# A Minibinder Against a DUF2283 Domain Protein, Edit by Edit

The target is a DUF2283 domain-containing protein from Mycobacteriaceae, and the binder is a 63-residue minibinder.

Target sequence: MTRARIEVDHSARAAYIDLGTESRGVASTVEVSPTINVDLDEFGMAVGVELLSLSLRSLPLADLWAKCHFRDEHAALIEENLPAILELLAGGQVSSATQGETSSVGGFQLA

Starting binder sequence: SEAFRELLEAARTLPLGEYLIAVNRYLRRFARENGLSREEYQEFRAENVDRLEALYRRIRAAQ

Backbone model:
């Protein structure tokens, strides 16, 4: 039904990984690092990851897994797509910025 | 406001990277206090993040 996806907004200098859950929304948020937040549902399970910098060259996966409850399938999707995620943050590289297009949003489905 | 005064002090004293972290916290606090949806918060960031970096540069240039 719902699929995990990532969206970047270069004007906001932010990206969001939506894990495609049928959750009833975000009940709380955990700051994993100064630029990375994880949104949790009412059961404490991760439903999304907020990235507040497009300059990230890696994600602290060990910290993410240690601090937050992710379903194994969601953790695997993030790990499998990590190179593509980082490339998206870099703007497929600065090419999105050089486009001059008003749409500063990009994204893809992780699964 | 008190939060904005703290952000201005961060602009005077911190390197840009640390200041942008303070901006992230400022904008998220504002969004939470005003009940912004995720989409409203993202649009609020898009309207403000460049402007707050420009403010940093103006403050540092005046020192």
């Amino acid at each position: 039904m719902t699929r995990a996806r990532i969206e970047v907004d270069h004007s906001a200098r932010a990206a969001y990984i939506d894990l495609g859950t049928e959750s009833r929304g975000v009940a709380s948020t955990v700051e994993v690092s100064p630029t990375i937040n994880v949104d949790l549902d009412e059961f404490g399970m991760a439903v999304g990851v907020e990235l507040l910098s497009l300059s990230l060259r890696s994600l602290p996966l060990a910290d993410l897994w240690a601090k937050c409850h992710f379903r194994d399938e969601h953790a695997a999707l993030i790990e499998e797509n990590l190179p593509a995620i980082l490339e998206l943050l870099a703007g497929g590289q600065v090419s999105s910025a050089t486009q001059g297009e008003t749409s500063s949003v990009g994204g893809f489905q992780l699964a | 406001s008190e939060a904005f005064r703290e952000l201005l002090e961060a602009a005077r004293t911190l390197p840009l990277g640390e200041y942008l972290i303070a901006v992230n916290r400022y904008l998220r606090r504002f969004a939470r206090e005003n009940g912004l949806s995720r989409e409203e918060y993202q649009e609020f960031r898009a309207e403000n993040v460049d402007r707050l970096e420009a403010l940093y540069r103006r403050i540092r240039a005046a020192q």

The structures and the changes in binding described here were all computed; none was measured in the laboratory.

## N24F

The first design carried a single edit, N24F, in helix 2 of the binder. Compared with the starting design, which was the best design so far, its predicted binding was much weaker. N24 had rested against the target's L52. With phenylalanine there, the model no longer gave a trustworthy interface, so no new contact can be described. The larger aromatic ring may simply have been too bulky for this spot. The starting design stayed in place as the one to edit.

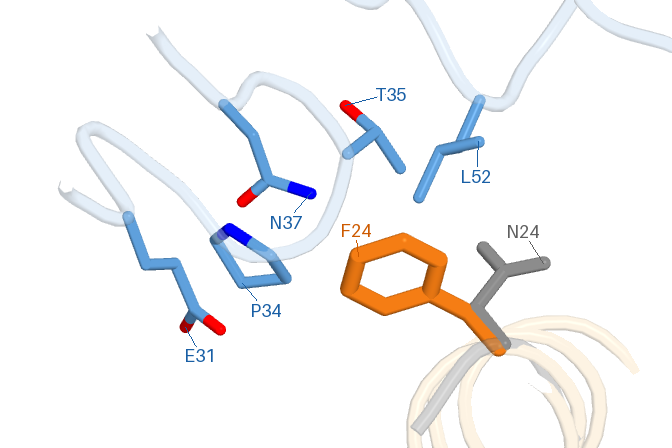
The N24F edit laid onto the earlier design's pose, with the old side chain in gray, the new one in orange and target residues including P34 and L52 in blue. These views use one predicted model apiece and draw its polar contacts as dashes; the description keeps to bonds found in a majority of the models.

## A46M

Next came A46M, in helix 3 of the binder. It was predicted to destabilize the complex severely relative to the best design so far. A46 had sat close against the target's S11 and A12, both small residues. Methionine is much longer than alanine, and the model could not settle on a reliable placement for it. A likely reason is size: a small side chain lets the helix lie close to the target here, and a long one may not. The edit was dropped.

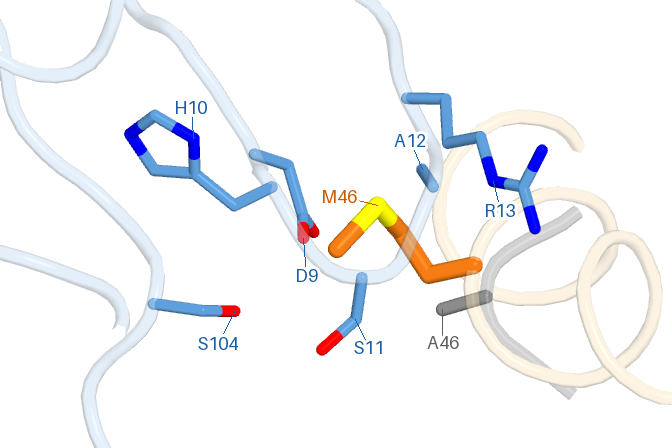
The A46M edit laid onto the earlier design's pose, near target residues S11, A12 and R13.

## E53Y

E53Y changed a residue further along helix 3. The design was expected to be a much weaker binder than the best design so far. Before the edit, the binder's E53 formed a salt bridge with the target's R13. Tyrosine carries no negative charge, so it could not replace that pairing, which probably explains at least part of the loss. The predicted interface was too uncertain to show what Y53 did instead. E53 was kept.

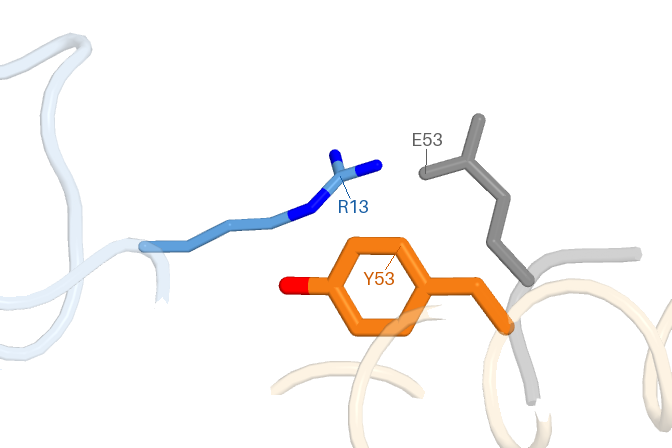
The E53Y edit beside target residue R13.

## V49E

V49E put an acidic residue in helix 3, one turn before E53. Predicted binding was sharply reduced against the best design so far. V49 had packed against the target's R13. A negative charge near an arginine might have been expected to help, so charge alone does not account for this result. The nonpolar surface of valine may have mattered more, but the new interface was not modelled with enough confidence to check. The best design so far kept its valine.

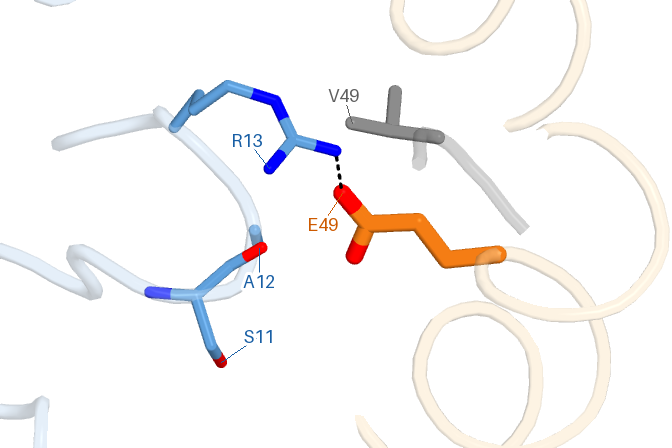
The V49E edit near target residues S11, A12 and R13.

## Y41E

Y41E also fell in helix 3. Predicted binding was far weaker than that of the best design so far. Y41 had lain against the target's E50, an acidic residue. Replacing it with glutamate set a second negative charge in the same neighborhood, and repulsion between the two is a plausible cause. No dependable pose emerged to confirm where E41 went. Y41 therefore remained.

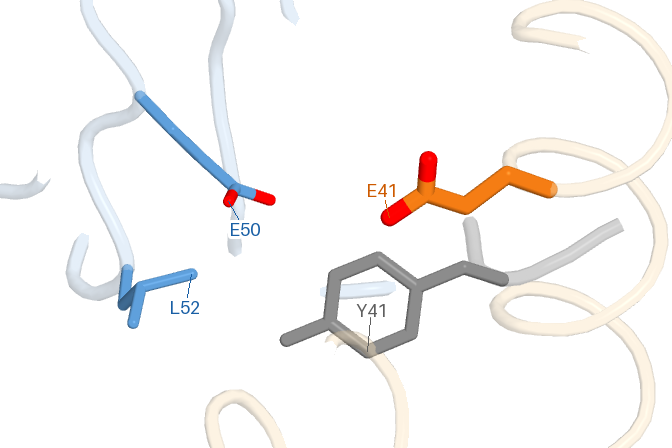
The Y41E edit near target residues E50 and L52.

## E53I

E53I returned to the residue that faces the target's R13. The edit was predicted to destabilize the complex greatly compared with the best design so far. Glutamate had held a salt bridge to R13; isoleucine is nonpolar and cannot form one. As with tyrosine at this position, the missing negative charge is the simplest explanation, although the model again offered no firm view of the new contacts. Nothing was carried forward.

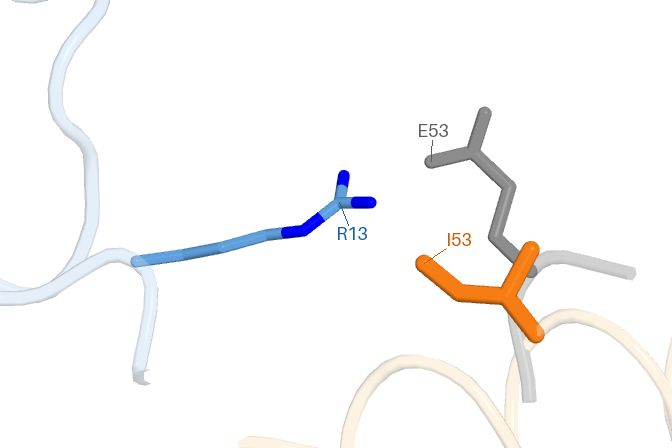
The E53I edit beside target residue R13.

## R25N/E53K

This design joined two edits, R25N in helix 2 and E53K in helix 3. It was expected to be a much weaker binder than the best design so far. In that earlier design, R25 formed a salt bridge with the target's E31, and E53 formed one with the target's R13. R25N removed a positive charge facing an acid, while E53K placed a positive charge facing an arginine. Either could have been harmful, but this design cannot divide the blame, and its interface was poorly defined. Both original residues stayed.

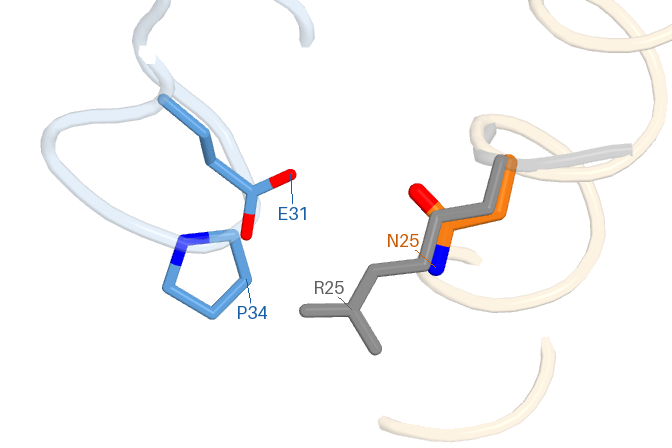
The R25N edit laid onto the earlier design's pose, near target residues E31 and P34.

## Y41K

Y41K gave helix 3 a lysine opposite the target's E50. Predicted binding was stronger than that of the best design so far. Where Y41 had only packed against E50, K41 formed a salt bridge with it. Elsewhere, the binder's R45 gained a hydrogen bond to the backbone of the target's L52, while the binder's R28 gave up its own salt bridge with E50. The opposite charge at position 41 probably drove the gain, in keeping with the poor result for glutamate there. This design became the best so far, and later edits were built on it.

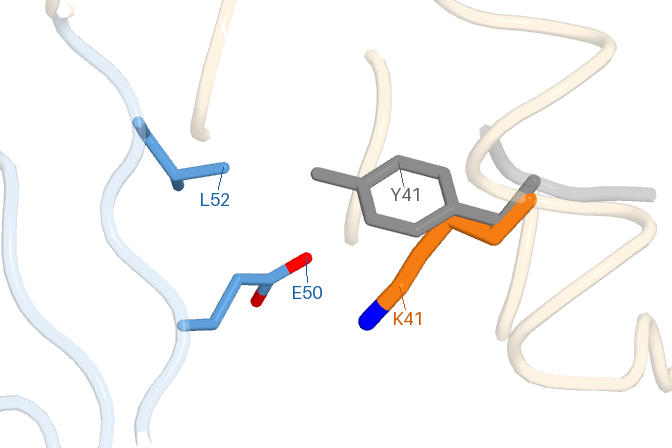
The Y41K edit near target residues E50 and L52.

## R25I

R25I tested helix 2 again, this time with a single edit. It was predicted to destabilize the complex strongly relative to the best design so far. R25 had paired its positive charge with the target's E31. Isoleucine has no charge to offer, and losing that attraction likely contributed. The model did not produce a pose clear enough to say what I25 touched. The arginine was retained.

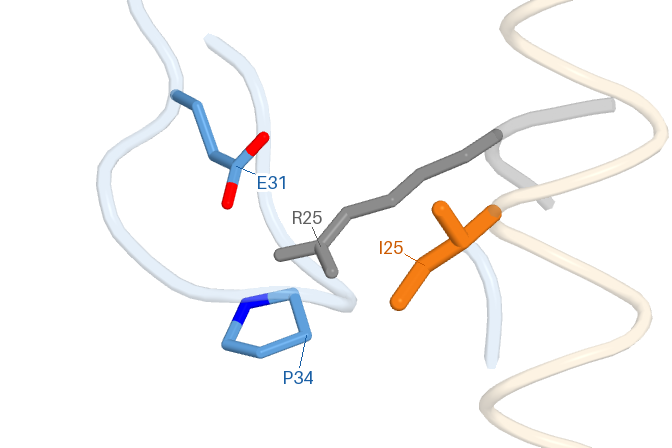
The R25I edit near target residues E31 and P34.

## L20T/D50E

Two edits were made together here, L20T in helix 2 and D50E in helix 3. Predicted binding was much reduced against the best design so far. L20 had only grazed the target's R13, whereas D50 had formed a salt bridge with it. D50E kept the negative charge and merely lengthened the side chain, so the earlier contacts do not explain such a large loss. Nor can they show which edit was responsible. Neither was kept.

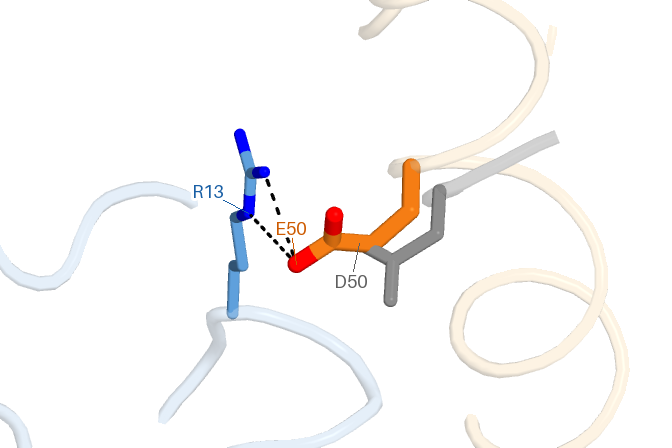
The D50E edit beside target residue R13.

## N24Y/V49Q

N24Y in helix 2 was combined with V49Q in helix 3. The pair was expected to bind far more weakly than the best design so far. N24 had packed on the target's L52, and V49 on the target's A12 and R13. Tyrosine is another bulky aromatic at position 24, and glutamine swaps a nonpolar side chain for a polar one at position 49. Both changes resemble edits that had fared badly alone, but their separate effects are unknown here, and the predicted interface was unclear. The best design so far was unchanged.

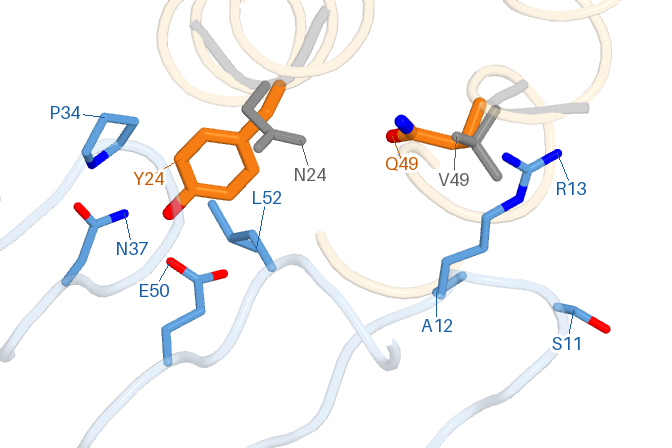
The N24Y and V49Q edits laid onto the earlier design's pose, near target residues A12, R13, P34 and L52.

## E53A

E53A trimmed the helix 3 glutamate to a small, uncharged side chain. Predicted binding was again far weaker than that of the best design so far. E53 had been bound by a salt bridge to the target's R13, and alanine cannot make one. Because alanine is also smaller than glutamate, excess bulk is an unlikely cause; the lost charge is the more natural inference. The new interface itself could not be modelled reliably. E53 stayed.

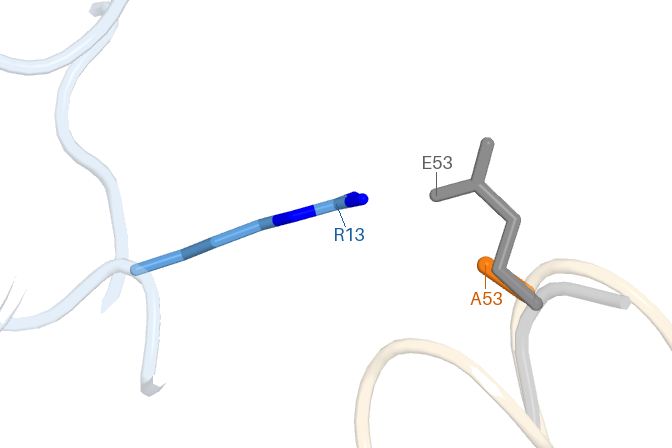
The E53A edit beside target residue R13.

## R38P

R38P placed a proline in helix 3. It was predicted to destabilize the complex severely compared with the best design so far, even though contacts could be seen in the model. R38 had packed on the target's Y16; P38 still did, and it also reached V26. The binder's K41 added a salt bridge with the target's D39. These contacts would not suggest a loss, so the cause may lie in the binder: proline generally disrupts helices. The arginine was kept.

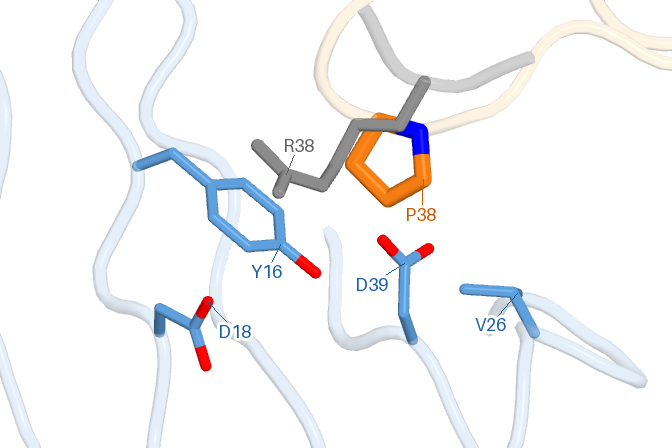
The R38P edit near target residues Y16, D18, V26 and D39.

## Q42R

Q42R exchanged a neutral helix 3 side chain for a positively charged one. Predicted binding was improved over the best design so far. Q42 had made only light contact with the target's D9 and A12. R42 packed more fully against D9 and formed a salt bridge with it. Pairing opposite charges is the likely source of the gain. The edit was accepted, so the best design so far now held both K41 and R42.

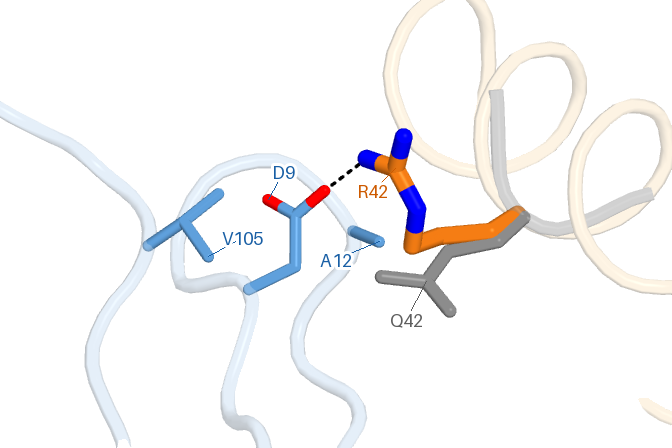
The Q42R edit near target residues D9, A12 and V105.

## K41I

K41I replaced the newer lysine in helix 3 with a nonpolar residue. The result was expected to be a much weaker binder than the best design so far. K41 had formed a salt bridge with the target's E50, which isoleucine cannot do. Losing the positive charge beside an acid is the probable reason, though the model gave no dependable picture of I41. The lysine remained.

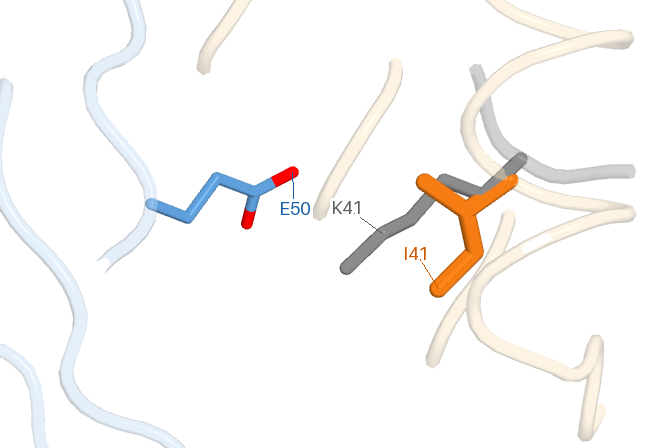
The K41I edit beside target residue E50.

## K41R/V49I

K41R and V49I were introduced together in helix 3. Predicted binding was stronger than that of the best design so far. K41 had paired with the target's E50; R41 formed salt bridges with both E50 and D39. I49 packed on the target's A12 and R13, as V49 had. The binder's N24 gained a hydrogen bond to the backbone of the target's P34, while R45 lost one to the backbone of R13. The extra charge pairing may have helped, but the two edits were not separated. Both were carried forward.

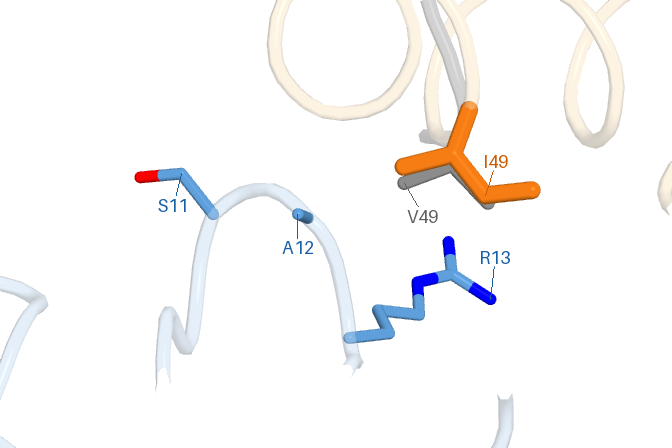
The V49I edit near target residues S11, A12 and R13.

## E53R

E53R reversed the charge at the helix 3 position facing the target's R13. The edit was predicted to destabilize the complex greatly relative to the best design so far. E53 had formed a salt bridge with R13. R53 still packed against that residue, but now with a like charge close by, so repulsion in place of attraction is the likely reason. The glutamate was kept.

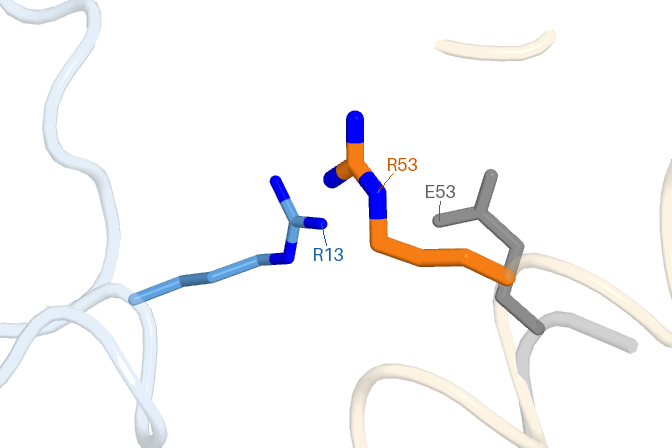
The E53R edit beside target residue R13.

## The Final Design

The best design overall was the one carrying R41, R42 and I49. Its predicted binding was far stronger than that of the starting design.

Final binder sequence: SEAFRELLEAARTLPLGEYLIAVNRYLRRFARENGLSREERREFRAENIDRLEALYRRIRAAQ

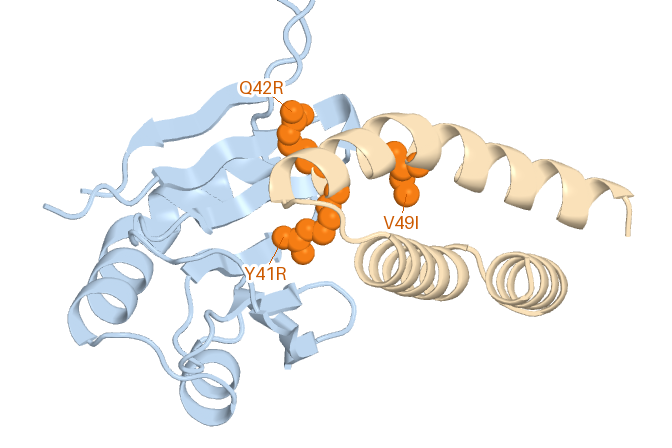
The whole final complex, with the target in pale blue, the binder in pale orange and the side chains that differ from the start shown as orange spheres.

## What This Target Wants From a Binder

The predictions favor a binder whose charges answer those of the target. At position 41, facing the target's E50 and D39, a positive side chain suited best: lysine improved on tyrosine, while glutamate and isoleucine fared badly. Arginine did well there too, but its advantage over lysine was never tested apart from V49I. At position 42, arginine answered the target's D9.

The target's R13 calls for the opposite charge. Glutamate at position 53 outperformed every replacement, whether neutral or positive, though lysine was tried only alongside R25N. D50 also paired with R13, and its one replacement came with a second edit, so its exact needs remain open. In helix 2, R25 matched the target's E31; isoleucine was a poor substitute, and asparagine failed only as part of a pair.

Shape matters between these charges. The predictions favor small alanine at position 46, against S11 and A12, over methionine. Position 49 appears to suit a nonpolar side chain, valine or isoleucine, and glutamate there is best avoided. Position 24 favored asparagine over bulky aromatics, and proline should be kept out of position 38. I21, R28 and R45 also touched the target in the final model, but no edit tested them.